A nanobody against the helical face of a HEPN domain

A tyrosine sits on a helix of our target, the SAV-6107-like HEPN domain-containing protein from Dermatophilaceae. Its ring offers a surface to pack against, and its hydroxyl can form hydrogen bonds. Around it lie a tryptophan, a leucine and a mixture of acidic and basic side chains.

Here is the target: MPAATTFDLLDRARSTLVRAHRSSTTNDRYIEAHLAALRSAAAVVSARAPRQVGRSHAPMRDTWTTLATLTPELTEWADYFALCGARRGALEAGEIASPREADDLLRDSETFHGLALAALGLPFETGAVDLGLAVAGRR

And here is the starting nanobody: QLQLVESGGGLVQAGGSLRLSCTASGSTIAMGWFRQGPGKEREFVASIRRIGGRTYYVDSVKGRFTISRDNAKNTLYLQMNSLKSEDTAVYYCAALYGFAYDDAEHWGKGTRVTVSS

Co-folded model of the target and the binder:
Amino acid sequence: MPAATTFDLLDRARSTLVRAHRSSTTNDRYIEAHLAALRSAAAVVSARAPRQVGRSHAPMRDTWTTLATLTPELTEWADYFALCGARRGALEAGEIASPREADDLLRDSETFHGLALAALGLPFETGAVDLGLAVAGRR
Amino acid sequence: QLQLVESGGGLVQAGGSLRLSCTASGSTIAMGWFRQGPGKEREFVASIRRIGGRTYYVDSVKGRFTISRDNAKNTLYLQMNSLKSEDTAVYYCAALYGFAYDDAEHWGKGTRVTVSS
Repeated sequence: MPAATTFDLLDRARSTLVRAHRSSTTNDRYIEAHLAALRSAAAVVSARAPRQVGRSHAPMRDTWTTLATLTPELTEWADYFALCGARRGALEAGEIASPREADDLLRDSETFHGLALAALGLPFETGAVDLGLAVAGRR
Repeated sequence: QLQLVESGGGLVQAGGSLRLSCTASGSTIAMGWFRQGPGKEREFVASIRRIGGRTYYVDSVKGRFTISRDNAKNTLYLQMNSLKSEDTAVYYCAALYGFAYDDAEHWGKGTRVTVSS
């Protein structure tokens, strides 16, 4: 059973997806979508981190590496979002995302949120219907 | 700096097959093939995303070409079957930031494919 912290992280991930969909710039959409994915990953990590190491999971370096270690079936997603994090840094430093790039990441972050729910044994919910979005327009 | 190296081009008779390969020096979000025929502008052929394996093809190659990738080897493939003279072009491998056909970041030097009658 997930702890209250895990549910809070999942709620924050969902709210961040809503904010990403409402963003008026492609850079903000990309940045918010990546943050939503990070919060989804943090929720899984918070639920699966070994309790015997207490609060300190000392050798864990970042959320994506930790996710891949604790949830091997999400390794490809963890590697993907780590690459996207490097791109996010470039956008924060002044590069400009294309609309397609931002929409792709947003779609992937919505998919990943569903995978995080599944990894935690929680009911699936699609973000597109609940968020009232034109997700299909990405094609 | 990301480097992309294509191989597998050559001369083939119409109706024949060829497999192109492209090795990237690092991990990529998406990869694709583009081609430039004689006297034409470079055009999109096919792309594949790192996540989910979703593929996209230009209509003229659907059913004949198959794109695939091996993420562990950072390698992109294009299996080209039922080749036609109109497929004659220099084929370029590209690293893409996002969606299928207009966001190429890095390009290879190209590999030439010639389809003879």

All structures and binding outcomes here are predictions, with no affinity measurements behind them. Numbering runs sequentially along each chain and follows no antibody scheme. Each candidate is built from, and compared with, the best design so far, which we call the template.

We begin with R49L. The binder's R49 hydrogen-bonds to that tyrosine, target Y80, and forms salt bridges with target D104 and D108. Predicted binding is reduced. No reliable pose emerges, but leucine has neither the charge nor the hydrogen-bond donors of arginine, which probably explains the loss.

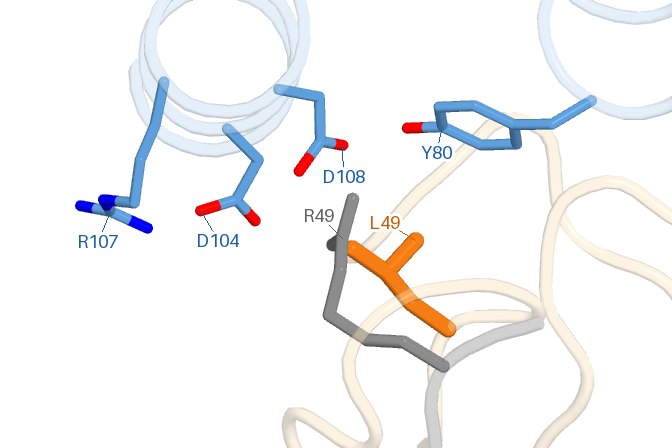
R49L is shown near target Y80, D104 and D108, with the old side chain gray, the new one orange and target residues blue. Only one of the repeated predictions is pictured each time, with dashes for its possible hydrogen bonds; the text counts only contacts that most of the models share.

Next is I51V, at a binder residue resting against target E76, W77 and Y80. This candidate ranks better and becomes the template. Valine, one carbon smaller, keeps the same partners, while binder R54 gains packing against target R107. Perhaps the shorter side chain lets the loop settle more comfortably.

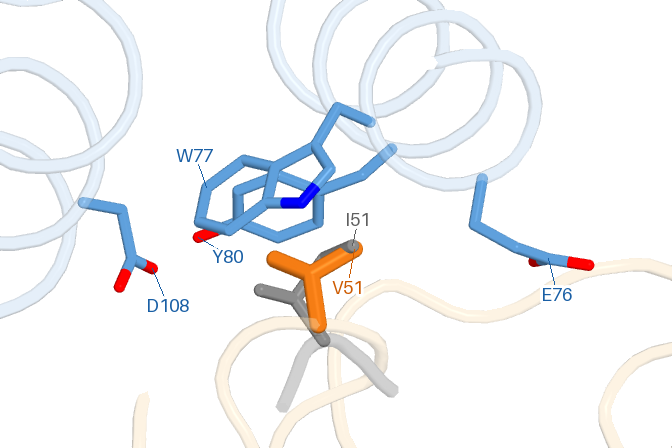
I51V is shown beside target E76, W77 and Y80.

Now take I29M with R50W. Binder I29 lies against target L83 and C84, while binder R50 pairs with the charge of target E76 and leans on Y80. The candidate ranks far worse and cannot be placed with confidence. A lost salt bridge, added bulk or methionine's different shape could each contribute.

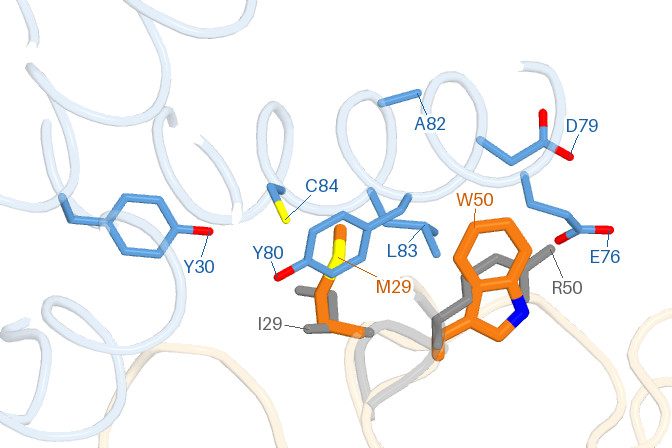
I29M and R50W are laid onto the earlier pose, near target E76, Y80, L83 and C84.

R49L comes up again, this time with V51 present. The arginine still engages target Y80, D104 and D108. Here the change is predicted to diminish binding sharply, again without a dependable pose. Valine at 51 apparently does nothing to make that polar network dispensable.

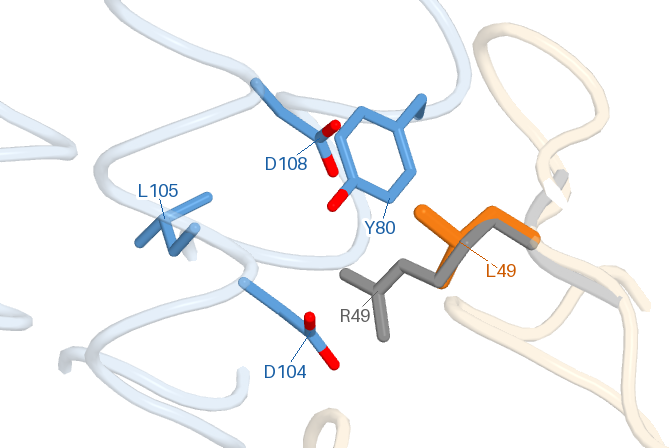
R49L is laid onto the earlier pose, near target Y80, D104 and D108.

Y56H and G98N alter binder residues that only graze target D104. Together they rank worse, and the binding geometry is uncertain. Such light contacts explain little, although glycine may permit a backbone shape or close approach that asparagine does not.

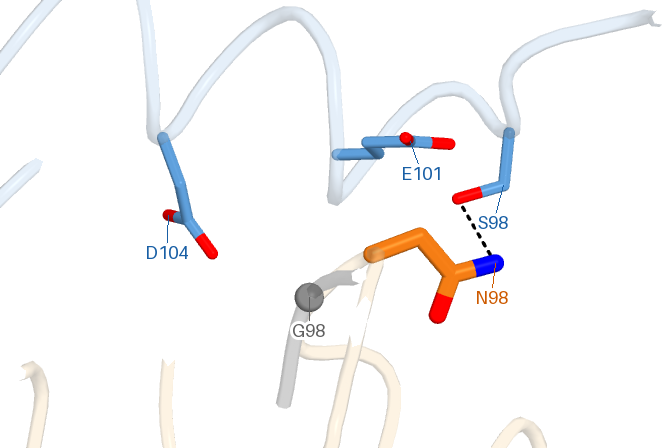
Binder G98N is shown with target S98, E101 and D104.

Consider T28S, F99S and A100G together. Binder T28 brushes target L83, and binder A100 has no lasting contact. Binder F99 lies against target R100 and D104, and its backbone hydrogen-bonds to D104. Predicted binding is greatly improved, and all three changes enter the template.

S99 keeps the backbone bond and adds a side-chain hydrogen bond to target D104, which also gains a salt bridge from binder R54. S28 still just brushes L83, and G100 has no steady partner. A small hydroxyl plausibly suits a carboxylate better than a phenyl ring does, but we cannot credit any one change.

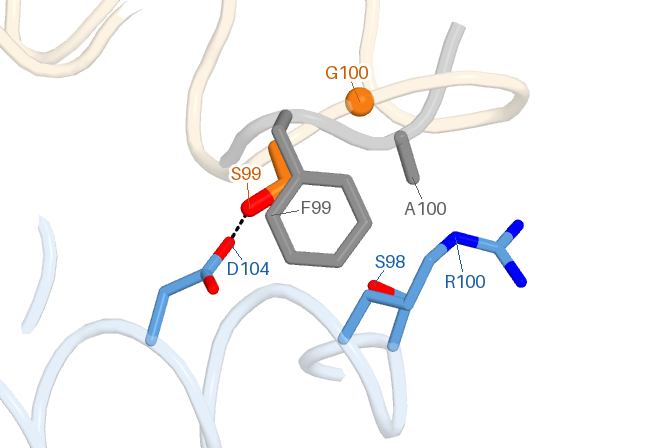
Binder F99S and A100G are shown with target S98, R100 and D104.

S28T now restores the threonine, accompanied by Y101G. Binder S28 only skims target L83, and binder Y101, which met target R100 in the starting design, has no stable contact in this template. The pair is predicted to boost binding, and both are carried forward. T28 skims L83 as before and G101 finds no regular partner, so the contacts leave this gain unexplained.

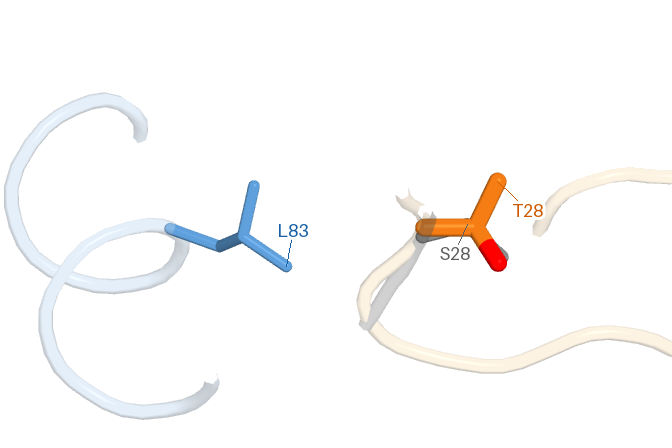
S28T is shown beside target L83.

The next candidate combines I29F and G100D. Binder I29 nestles among target Y80, L83 and C84, and binder G100 lightly touches target R100. It ranks far worse, with no trustworthy pose. The ring may be too large for isoleucine's niche, or the aspartate may be unwelcome near the target's acidic residues.

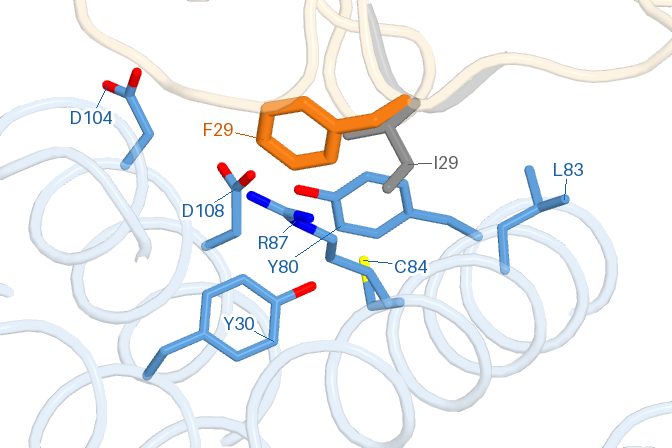
I29F is laid onto the earlier pose, near target Y80, L83 and C84.

What about R49K with V51Q? Binder R49 holds target Y80, D104 and D108, and binder V51 sits against target E76, W77 and Y80. Predicted binding is strongly reduced, and the placement is unresolved. Lysine keeps the charge but lacks arginine's broad array of donors, while glutamine brings a longer, polar group to an aromatic patch. Either could be responsible.

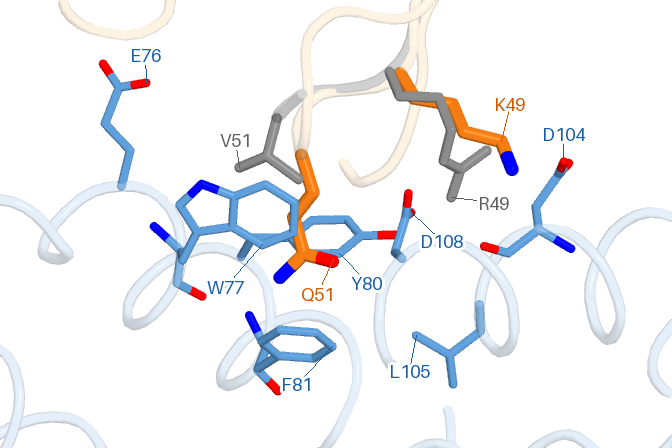
R49K and V51Q are laid onto the earlier pose, near target W77, Y80, D104 and D108.

Y97D replaces a binder tyrosine that lies against target R87 and E101. This single change ranks far worse. The nanobody adopts a different pose, in which D97 makes no persistent contact. Although an aspartate might in principle pair with R87, losing the ring's packing and bringing negative charge toward E101 probably outweigh that possibility.

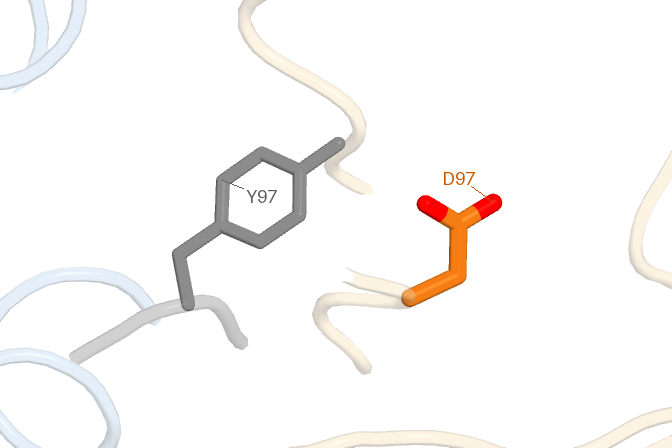
Y97D is shown with the old binder laid onto the new pose and no target residue close enough to draw.

We turn to V51Y with Y97K. The valine contacts target E76, W77 and Y80, and the tyrosine contacts target R87 and E101. The combination is predicted to diminish binding greatly and yields no convincing pose. A ring at 51 may crowd the helix, while lysine at 97 gives up a flat surface and may repel R87.

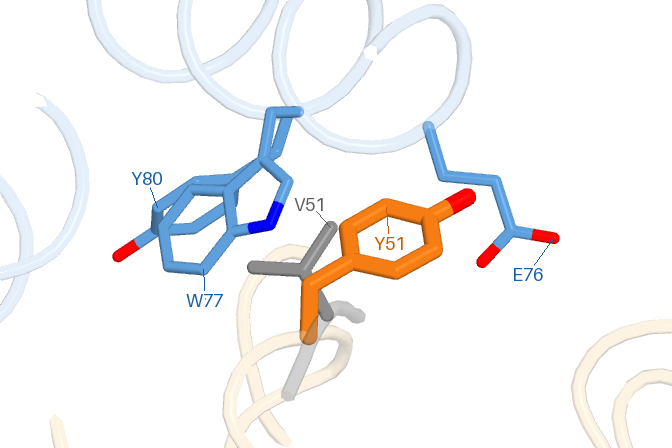
V51Y is shown beside target E76, W77 and Y80.

R50W now appears by itself. In this template, binder R50 rests on target Y80 and L83. The candidate ranks worse. Tryptophan packs against target E76 and Y80 and hydrogen-bonds to the E76 backbone, yet neither it nor binder S27 retains packing with target L83. The new contacts seem not to repay what is lost, so we keep the arginine.

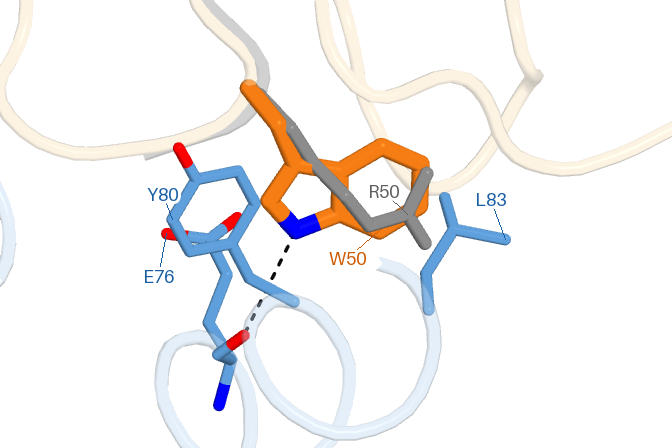
R50W is shown with target E76, Y80 and L83.

Here I29F is paired with D103E. Binder I29 touches target Y80, L83 and C84, while binder D103 hydrogen-bonds to target S98 and lies against target R100. Predicted binding is much reduced, with no secure pose to inspect. Both candidates containing F29 fare badly, which casts suspicion on the ring, but glutamate's extra length could also disturb the bond to S98.

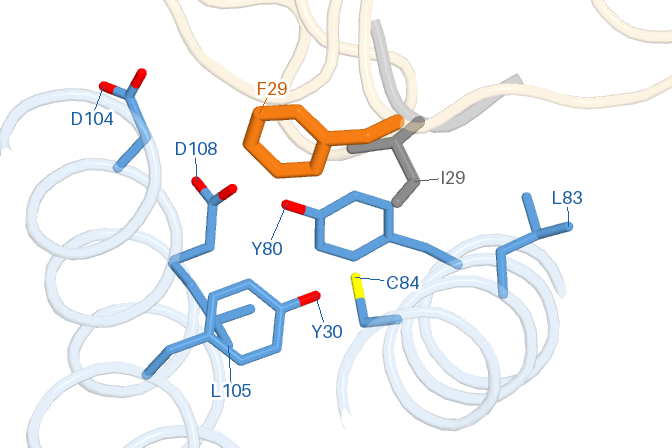
I29F is laid onto the earlier pose, among target Y30, Y80, L83 and C84.

Another candidate brings together G52E, Y97L and S99F. Binder G52 just reaches target W77, Y97 rests on target R87 and E101, and S99 hydrogen-bonds to target D104. It ranks far worse, and its position on the target is uncertain. Losing the serine hydroxyl, losing the tyrosine ring and replacing a loop glycine with an acid are all plausible causes.

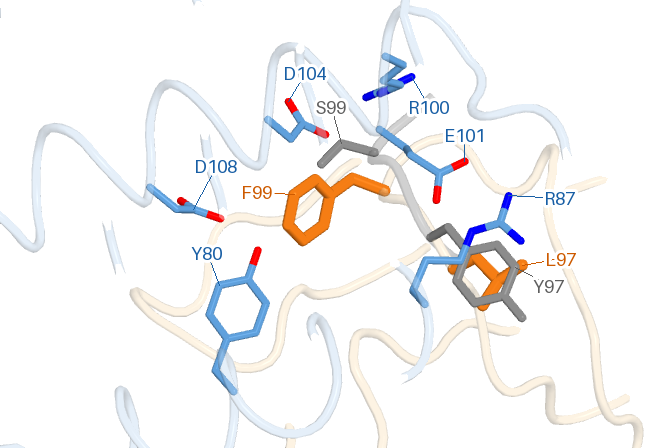
S99F and Y97L are shown near target R87, R100, E101 and D104.

Then we have Y97G, D103G and E105D. Binder Y97 contacts target R87 and E101, binder D103 contacts target S98 and R100, and binder E105 has no consistent partner. Predicted binding is heavily reduced, and no clear pose emerges. Stripping away contacting side chains is the likely cause, though the changes cannot be separated.

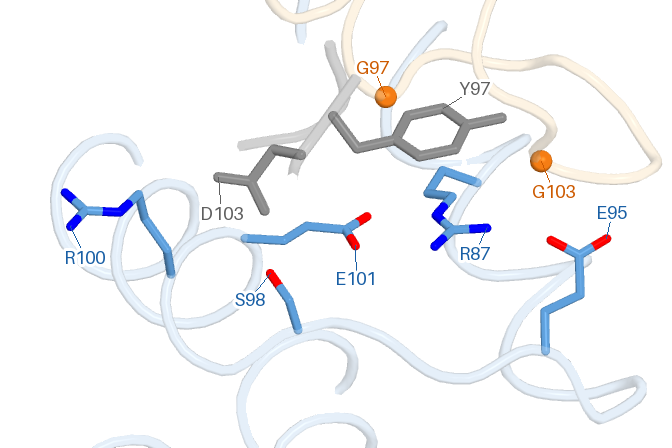
D103G and Y97G are laid onto the earlier pose, near target R87, S98, R100 and E101.

The best design overall is therefore the template established by S28T and Y101G. It differs from the start by I51V, F99S, A100G and Y101G, ranks far better, and has a confidently predicted interface.

Its sequence is: QLQLVESGGGLVQAGGSLRLSCTASGSTIAMGWFRQGPGKEREFVASIRRVGGRTYYVDSVKGRFTISRDNAKNTLYLQMNSLKSEDTAVYYCAALYGSGGDDAEHWGKGTRVTVSS

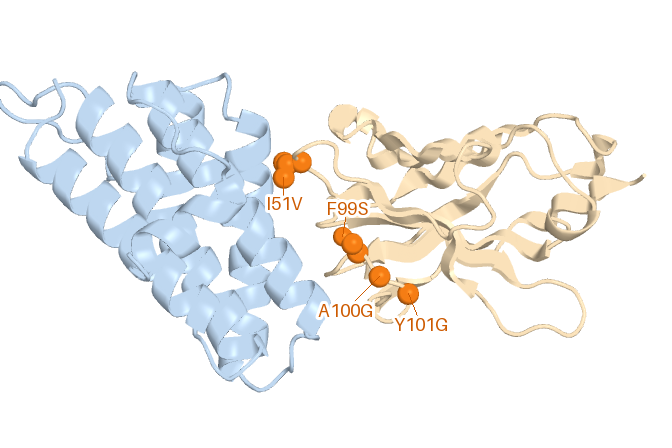
The whole final complex is shown with the target pale blue, the binder pale orange and the side chains that differ from the start as orange spheres.

So what does this target want? At its acidic D104 and D108, the predictions favor positive charge and hydrogen-bond donors, supplied by binder R49 and R54, with S99 also bonding to D104. Along the helix bearing target W77, Y80 and L83, they favor modest aliphatic side chains, valine at binder 51 and probably isoleucine at 29, with binder S27 and R50 also resting on L83. Binder Y97 provides a ring against target R87 and E101, and binder D103 a hydrogen bond to target S98.

The predictions also favor a loop with small residues at binder 99 to 101, though none is tested alone. They argue against leucine at 49, tryptophan at 50 and aspartate at 97 and, less certainly because those changes come in combinations, against aromatic bulk at 29 or 51.